# Mutating a nanobody against EIIBC-Fru

The starting design is a nanobody that sits against a helix and neighbouring loops of EIIBC-Fru, a protein from the Terrabacteria group. All structures and binding effects here come from computation rather than measurement.

Target sequence: MKVVAVTSCATGIAHTYMAAEAIMKVCKERGYKCKVEKQGALGLEDKLRDRDIKEADLIVFANDVGLTKAERFEPYKDKIFQTKPHEVIKDPNIIFSGK

Starting nanobody: QVQLQESGGGLVQAGGSLRLSCAASGRSISTLDAGWYRQAPGKEREFVATISSDGLTLYADSVKGRFTISRDNAKNTVYLQMNSLKPEDTAVYYCAADIGPIIGGRVFEESGRTYWGQGTQVTVSS

In silico complex, binder last:
Amino acid sequence: MKVVAVTSCATGIAHTYMAAEAIMKVCKERGYKCKVEKQGALGLEDKLRDRDIKEADLIVFANDVGLTKAERFEPYKDKIFQTKPHEVIKDPNIIFSGK
Amino acid sequence: QVQLQESGGGLVQAGGSLRLSCAASGRSISTLDAGWYRQAPGKEREFVATISSDGLTLYADSVKGRFTISRDNAKNTVYLQMNSLKPEDTAVYYCAADIGPIIGGRVFEESGRTYWGQGTQVTVSS
């Protein structure tokens, strides 16, 4: 299973990175491939390529604010799980709670 | 309205230690997320370490096990203890802070603002 995610907190210096780490850790524990783009205080980090998005089985949005370049995900909206950075930090397993 | 002042930088031999301080004024650090970032010559500013208002910490992989972020609420100060320093750690180190999580997105300008210090130079000689 391939998981991609985008994390973005309005304040950007802590929770953007913490949410990314939480998602990567839970994916590693399950043996899933995972790549997380951070949209924080330093702009875009670890930017997802179009191929990463196309090949994903699950797309996670963990954001408090609108995402930069969100149009990249429009063809794949049926794979998107929408959540908040704090919810993922509290319990990252929620990203697998969809059908 | 939050002001940050870094101190504690300097010249140190490889393998040595430094402690950076970031004194905050205008608001209690107990209500802030805080972090350290660094910028080496010719490179982009990068994440080093962060501590959330509720005490969670996270470190960049390049500094895990060597650097420790902490805070002292009585002194209204955030610290970065840097041990086992390497020449690759040479950079200007910036303290950053913002008001904790924004409920319902950015409602007030102050709550969505990141505050930066002026930076302190750390130079690690081989």
């Amino acid at each position: 299973m391939k998981v991609v995610a985008v994390t973005s907190c309005a304040t950007g210096i802590a929770h953007t990175y913490m949410a990314a780490e939480a998602i990567m850790k839970v994916c590693k524990e399950r043996g899933y491939k995972c790549k997380v783009e951070k949209q924080g205080a330093l702009g875009l980090e670890d930017k997802l390529r179009d191929r990463d998005i196309k090949e994903a089985d699950l797309i996670v949005f963990a954001n408090d604010v609108g995402l930069t370049k969100a149009e990249r995900f429009e063809p794949y909206k049926d794979k998107i799980f929408q959540t908040k950075p704090h919810e993922v930090i509290k319990d990252p397993n929620i990203i697998f709670s969809g059908k | 309205q939050v002001q940050l002042q870094e101190s504690g930088g300097g010249l140190v031999q490889a393998g040595g230690s430094l402690r950076l301080s970031c004194a905050a004024s205008g608001r209690s650090i107990s209500t802030l997320d805080a972090g350290w970032y660094r910028q080496a010559p010719g490179k982009e500013r990068e994440f080093v370490a962060t501590i959330s208002s509720d005490g969670l910490t996270l470190y960049a992989d390049s500094v895990k096990g060597r650097f420790t972020i902490s805070r002292d609420n009585a002194k209204n100060t955030v610290y970065l203890q840097m041990n086992s320093l390497k020449p690759e750690d040479t950079a200007v180190y910036y303290c950053a802070a913002d008001i904790g999580p924004i409920i319902g997105g950015r409602v007030f300008e102050e709550s969505g603002r990141t505050y930066w210090g002026q930076g302190t130079q750390v130079t690690v000689s081989s």

Residues are numbered sequentially along each chain, without an antibody numbering scheme. The nanobody's D33, Y37, T50, A96 and D98 gather around target I13 and A14, at the start of the helix. Further along, binder F47, S52, L56 and L58 cover target Y17, M18 and E21. Framework residues Y37 and R45 also reach L42 in a target loop.

Each step mutates the parent sequence, meaning the best design so far.

## Step 1: S52->L + L58->F

In CDR2, S52 rests against target M18, while L58 spans target Y17, M18 and E21. Enlarging them to leucine and phenylalanine is predicted to impair binding, so both mutations are dropped. No reliable binding arrangement emerges, and neither can be blamed individually.

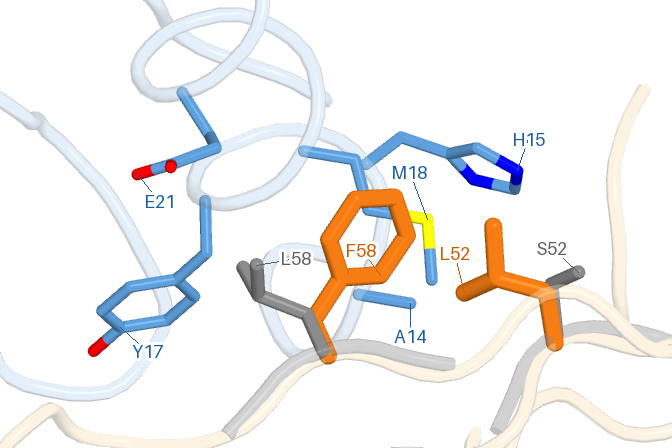
S52->L + L58->F overlaid on the parent's pose near target Y17, M18 and E21, with old side chains gray, new ones orange and target residues blue. Throughout, dashed lines are the polar contacts of just the one model drawn; some don't hold up in repeat predictions, and the text doesn't count them.

## Step 2: S52->D

The serine beside target M18 now becomes aspartate. Predicted binding worsens, and serine stays. The variant's placement is uncertain, but a charge may be costly next to nonpolar methionine.

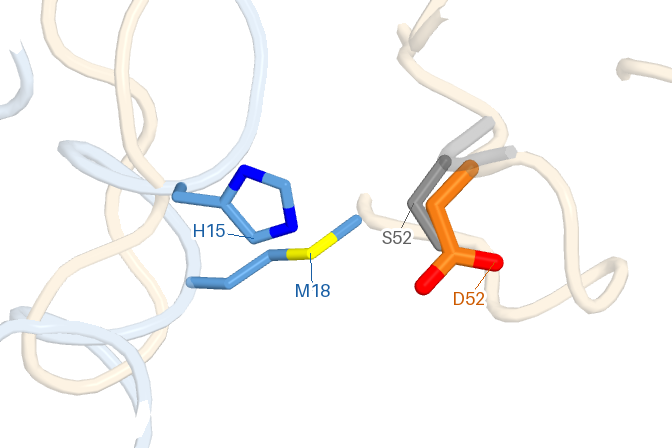
S52->D overlaid on the parent's pose beside target H15 and M18.

## Step 3: G35->L

Leucine replaces G35 in CDR1, which only grazes target I13. This is predicted to improve binding, and L35 joins the parent sequence.

The new side chain lies against target I13 and Y17, probably filling hydrophobic space that glycine leaves empty. The nanobody also shifts. Its Y37 loses contact with target I13, while its D33 trades packing against target I13 for G12 and gains hydrogen bonds to the backbone of I13 and A14.

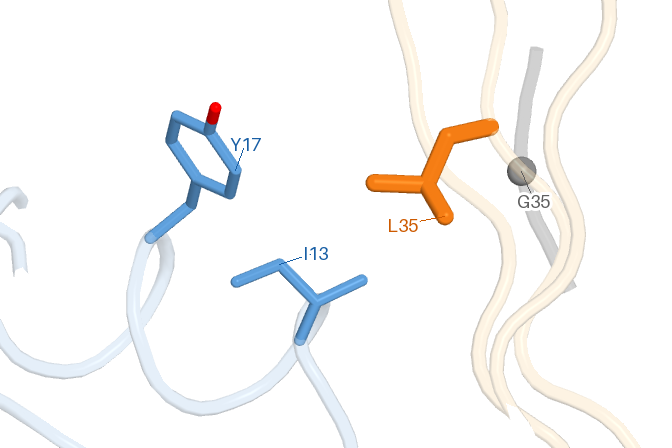
G35->L with target I13 and Y17.

## Step 4: L35->F

L35, nestled against target I13 and Y17, becomes phenylalanine. Predicted binding falls sharply, so leucine remains. There is no dependable model of the complex, though a rigid ring may be too large for the space leucine fills.

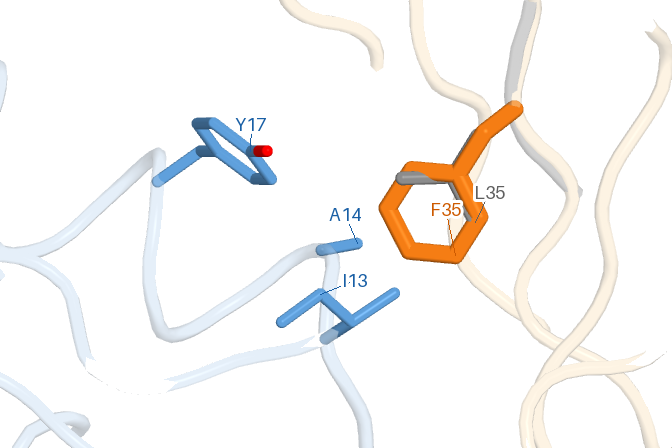
L35->F overlaid on the parent's pose near target I13, A14 and Y17.

## Step 5: L58->W

Tryptophan takes the place of L58, which touches target Y17, M18 and E21. The mutation is predicted to impair binding severely and is discarded. Its contacts are unresolved, but together with step 1 it suggests that bulky aromatics fit poorly here.

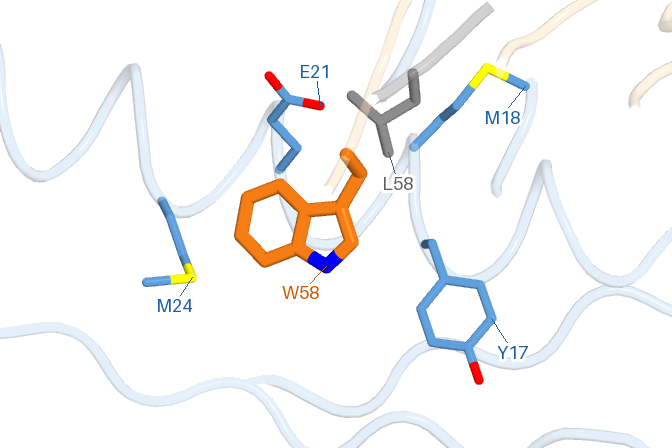
L58->W with target Y17, M18, E21 and M24.

## Step 6: D98->F

In CDR3, D98 touches target I13 and hydrogen-bonds to its backbone. Swapping it for phenylalanine is predicted to impair binding, and aspartate is kept. The variant cannot be placed reliably. A likely cost is the hydrogen bond, which phenylalanine's side chain cannot make.

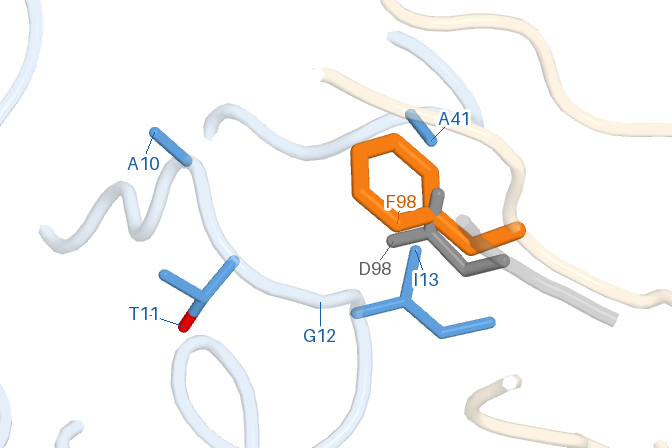
D98->F near target T11, G12, I13 and A41.

## Step 7: T50->R + D98->F

The same replacement of D98 beside target I13 now comes with arginine at T50, which contacts target A14. The pair is rejected after a large drop in predicted binding. With no trustworthy structure, one possible reading is that long, charged arginine crowds the helix and compounds the loss of aspartate.

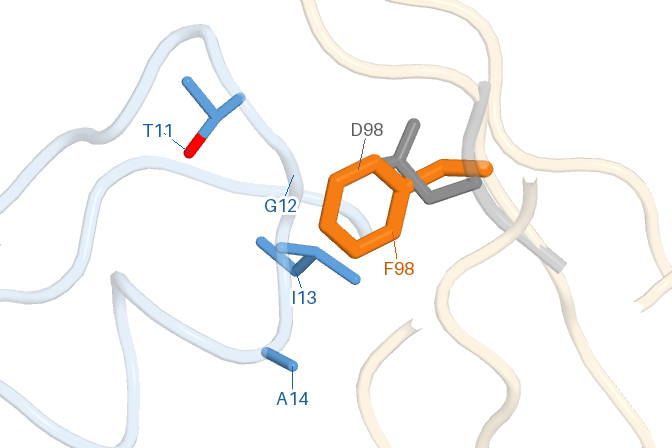
D98->F from this pair, overlaid on the parent's pose near target G12, I13 and A14.

## Step 8: T50->M + F108->V

T50, against target A14, becomes methionine, and F108, a CDR3 residue with no persistent target contact, becomes valine. Binding is predicted to suffer greatly, so neither is kept. No clear binding mode appears. Methionine might crowd the target, or valine might alter how CDR3 folds.

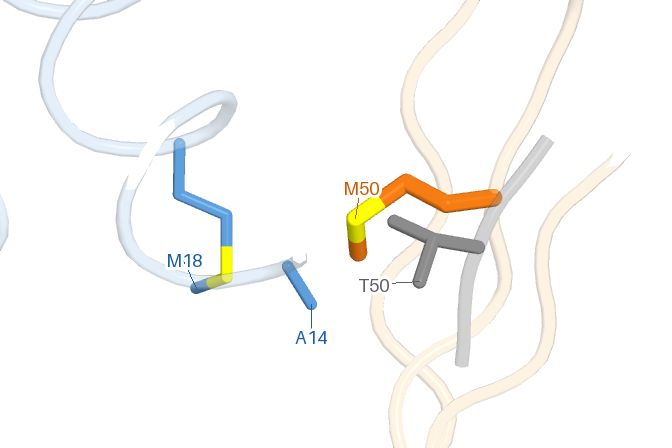
T50->M with target A14 and M18.

## Step 9: D33->G + L58->I

Glycine replaces D33, which touches target G12 and A14 and hydrogen-bonds to the backbone of I13 and A14. Isoleucine replaces L58 over target Y17, M18 and E21. Together they are predicted to impair binding heavily, and the parent sequence stands. Losing aspartate's hydrogen bonds is a plausible cause, but the geometry is uncertain and isoleucine may contribute.

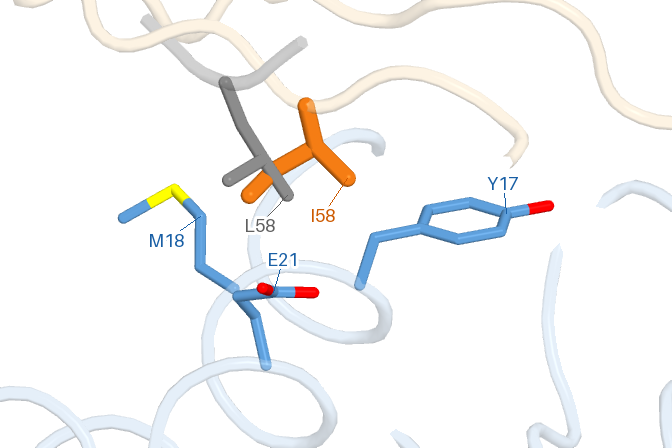
L58->I with target Y17, M18 and E21.

## Step 10: L35->G + R113->G

Glycine replaces both L35, which contacts target I13 and Y17, and R113 in CDR3, which has no lasting target contact. Predicted binding is much poorer, and both are dropped. The complex is poorly defined. Reopening the space filled in step 3 probably hurts, although the effect of losing R113 cannot be separated out.

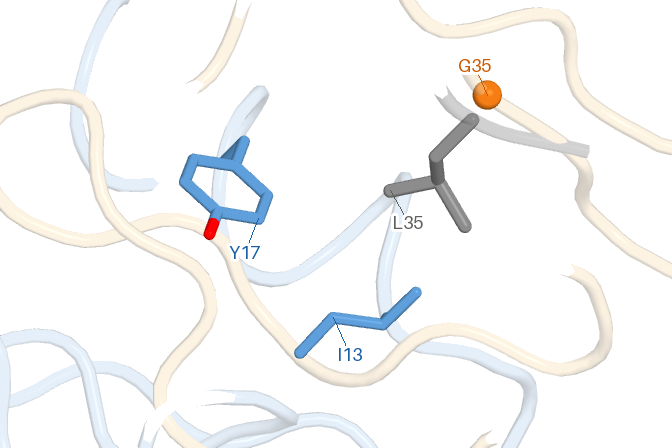
L35->G overlaid on the parent's pose beside target I13 and Y17.

## Step 11: I103->P

Proline replaces I103, a CDR3 residue that does not consistently reach the target. Predicted binding is essentially unchanged, and the parent sequence keeps isoleucine. Proline makes no regular contact either, which may explain the tolerance.

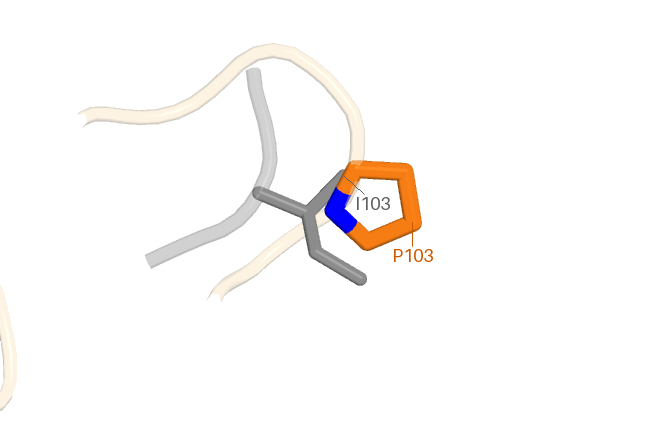
I103->P, with no target residue close enough to draw.

## Step 12: S30->Y + L56->D

S30 in CDR1, which lacks a stable target contact, becomes tyrosine, while L56 in CDR2, resting on target M18, becomes aspartate. The pair is predicted to improve binding greatly, and both enter the parent sequence.

Y30 still has no regular partner, and D56 stays against target M18. The nanobody shifts, however: R45 gains a hydrogen bond to the backbone of target L42, S52 meets target M18, and T114 meets target I13. In exchange, Y37 lets go of target Y17, and L58 of target M18. The gain may come from this reseating, since the mutated residues' own contacts do not explain it. Neither mutation can take the credit alone.

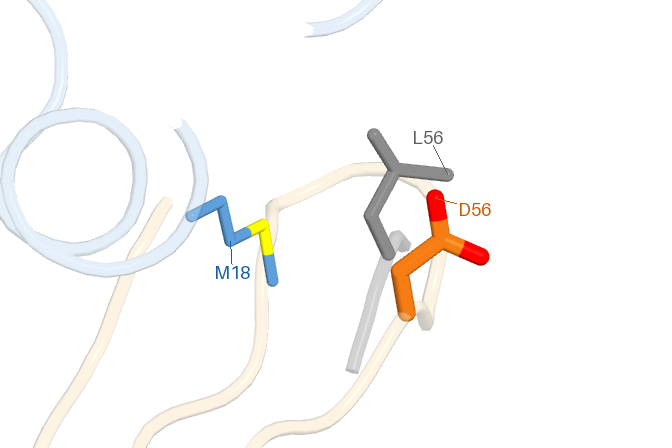
L56->D beside target M18.

## Step 13: D33->V

Valine replaces D33, which now touches target G12 and A14 and hydrogen-bonds to target H15 and the backbone of I13 and A14. A steep loss of binding is predicted, so aspartate stays. The variant has no convincing bound position, plausibly because valine's side chain cannot accept hydrogen bonds.

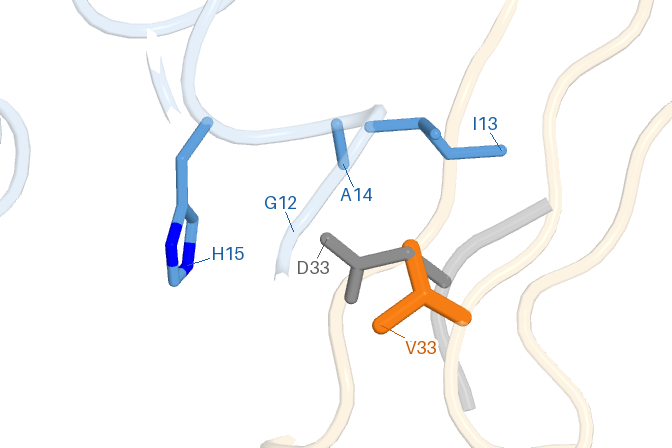
D33->V with target G12, I13, A14 and H15.

## Step 14: S52->Y + D98->A

S52, against target M18, grows to tyrosine, and D98, bonded to the backbone of target I13, shrinks to alanine. This is predicted to impair binding strongly and is not carried forward. The new contacts are unknown. Crowding at position 52 and a lost hydrogen bond at 98 would both fit earlier steps.

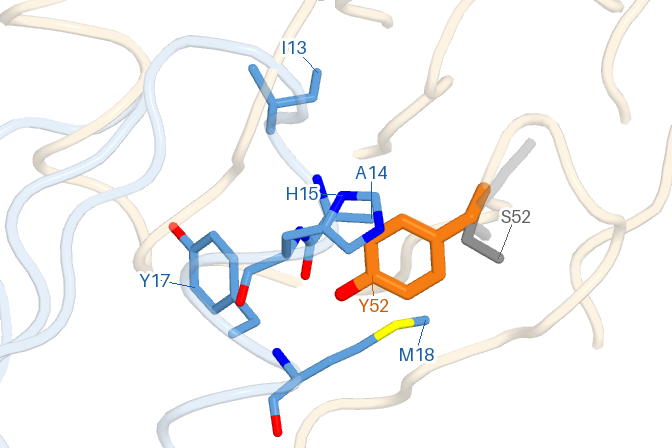
S52->Y overlaid on the parent's pose near target A14, H15 and M18.

## Step 15: L58->S

L58, now lying against target Y17 and E21, becomes serine. Predicted binding holds about level, and leucine is retained. S58 touches target M18 and hydrogen-bonds to target E21. Elsewhere, binder K64 forms a salt bridge with that glutamate, and binder W116 meets target A41 and L42. These gains may offset the lost leucine packing.

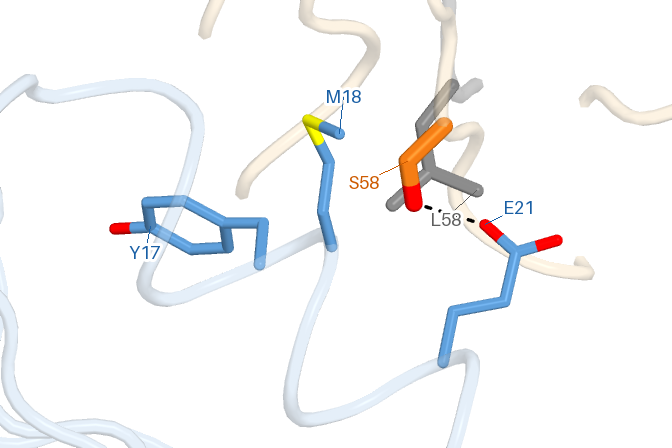
L58->S with target Y17, M18 and E21.

## Step 16: D33->S

Serine replaces D33, the hydrogen-bond partner of target I13, A14 and H15. Binding is predicted to weaken greatly, and the mutation is discarded. S33 only brushes target I13 and A14, suggesting that a short, neutral hydroxyl cannot replace aspartate's reach and charge.

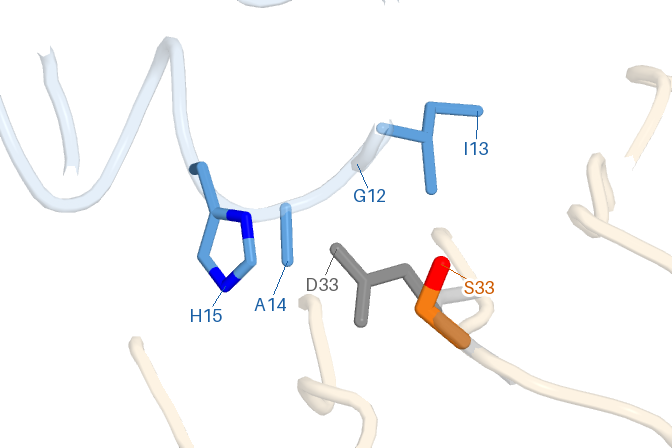
D33->S with target G12, I13, A14 and H15.

## The final design: S30->Y + G35->L + L56->D

The best design carries the mutations from steps 3 and 12. It is predicted to bind far better than the start, with moderate confidence in the modelled interface.

Final nanobody: QVQLQESGGGLVQAGGSLRLSCAASGRSIYTLDALWYRQAPGKEREFVATISSDGDTLYADSVKGRFTISRDNAKNTVYLQMNSLKPEDTAVYYCAADIGPIIGGRVFEESGRTYWGQGTQVTVSS

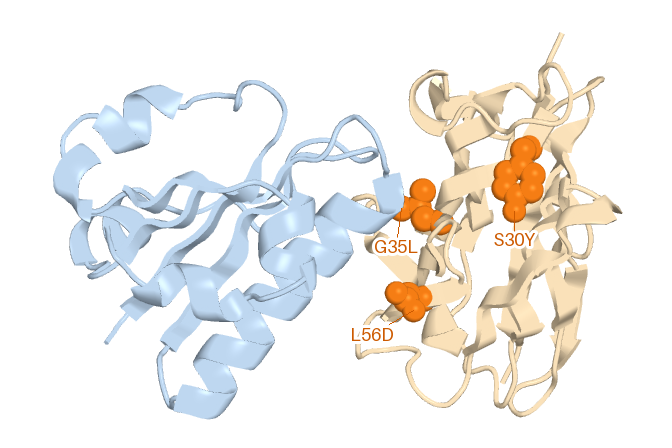
The final complex, with the target pale blue, the nanobody pale orange and the side chains of Y30, L35 and D56 as orange spheres.

## What this target wants

The predictions favor aspartates at binder positions 33 and 98, hydrogen-bonded to the start of the target helix. Exposed backbone NH groups make such sites natural partners for a negative charge. Every variant that removes either aspartate fares worse.

At binder position 35, they favor a medium-sized hydrophobic side chain against target I13 and Y17, with leucine beating both glycine and phenylalanine. The framework extends the interface, with F47 on target Y17, and Y37 and R45 on target L42.

In CDR2, the predictions favor keeping T50 and S52 small and neutral, while position 58 accepts either leucine's packing or serine's hydrogen bond to target E21. Binder Y30 and D56 are supported only as a pair. The changes to avoid are aspartate at 52, phenylalanine at 35, tryptophan at 58 and, on the weaker evidence of paired mutations, added bulk at 50 or 52.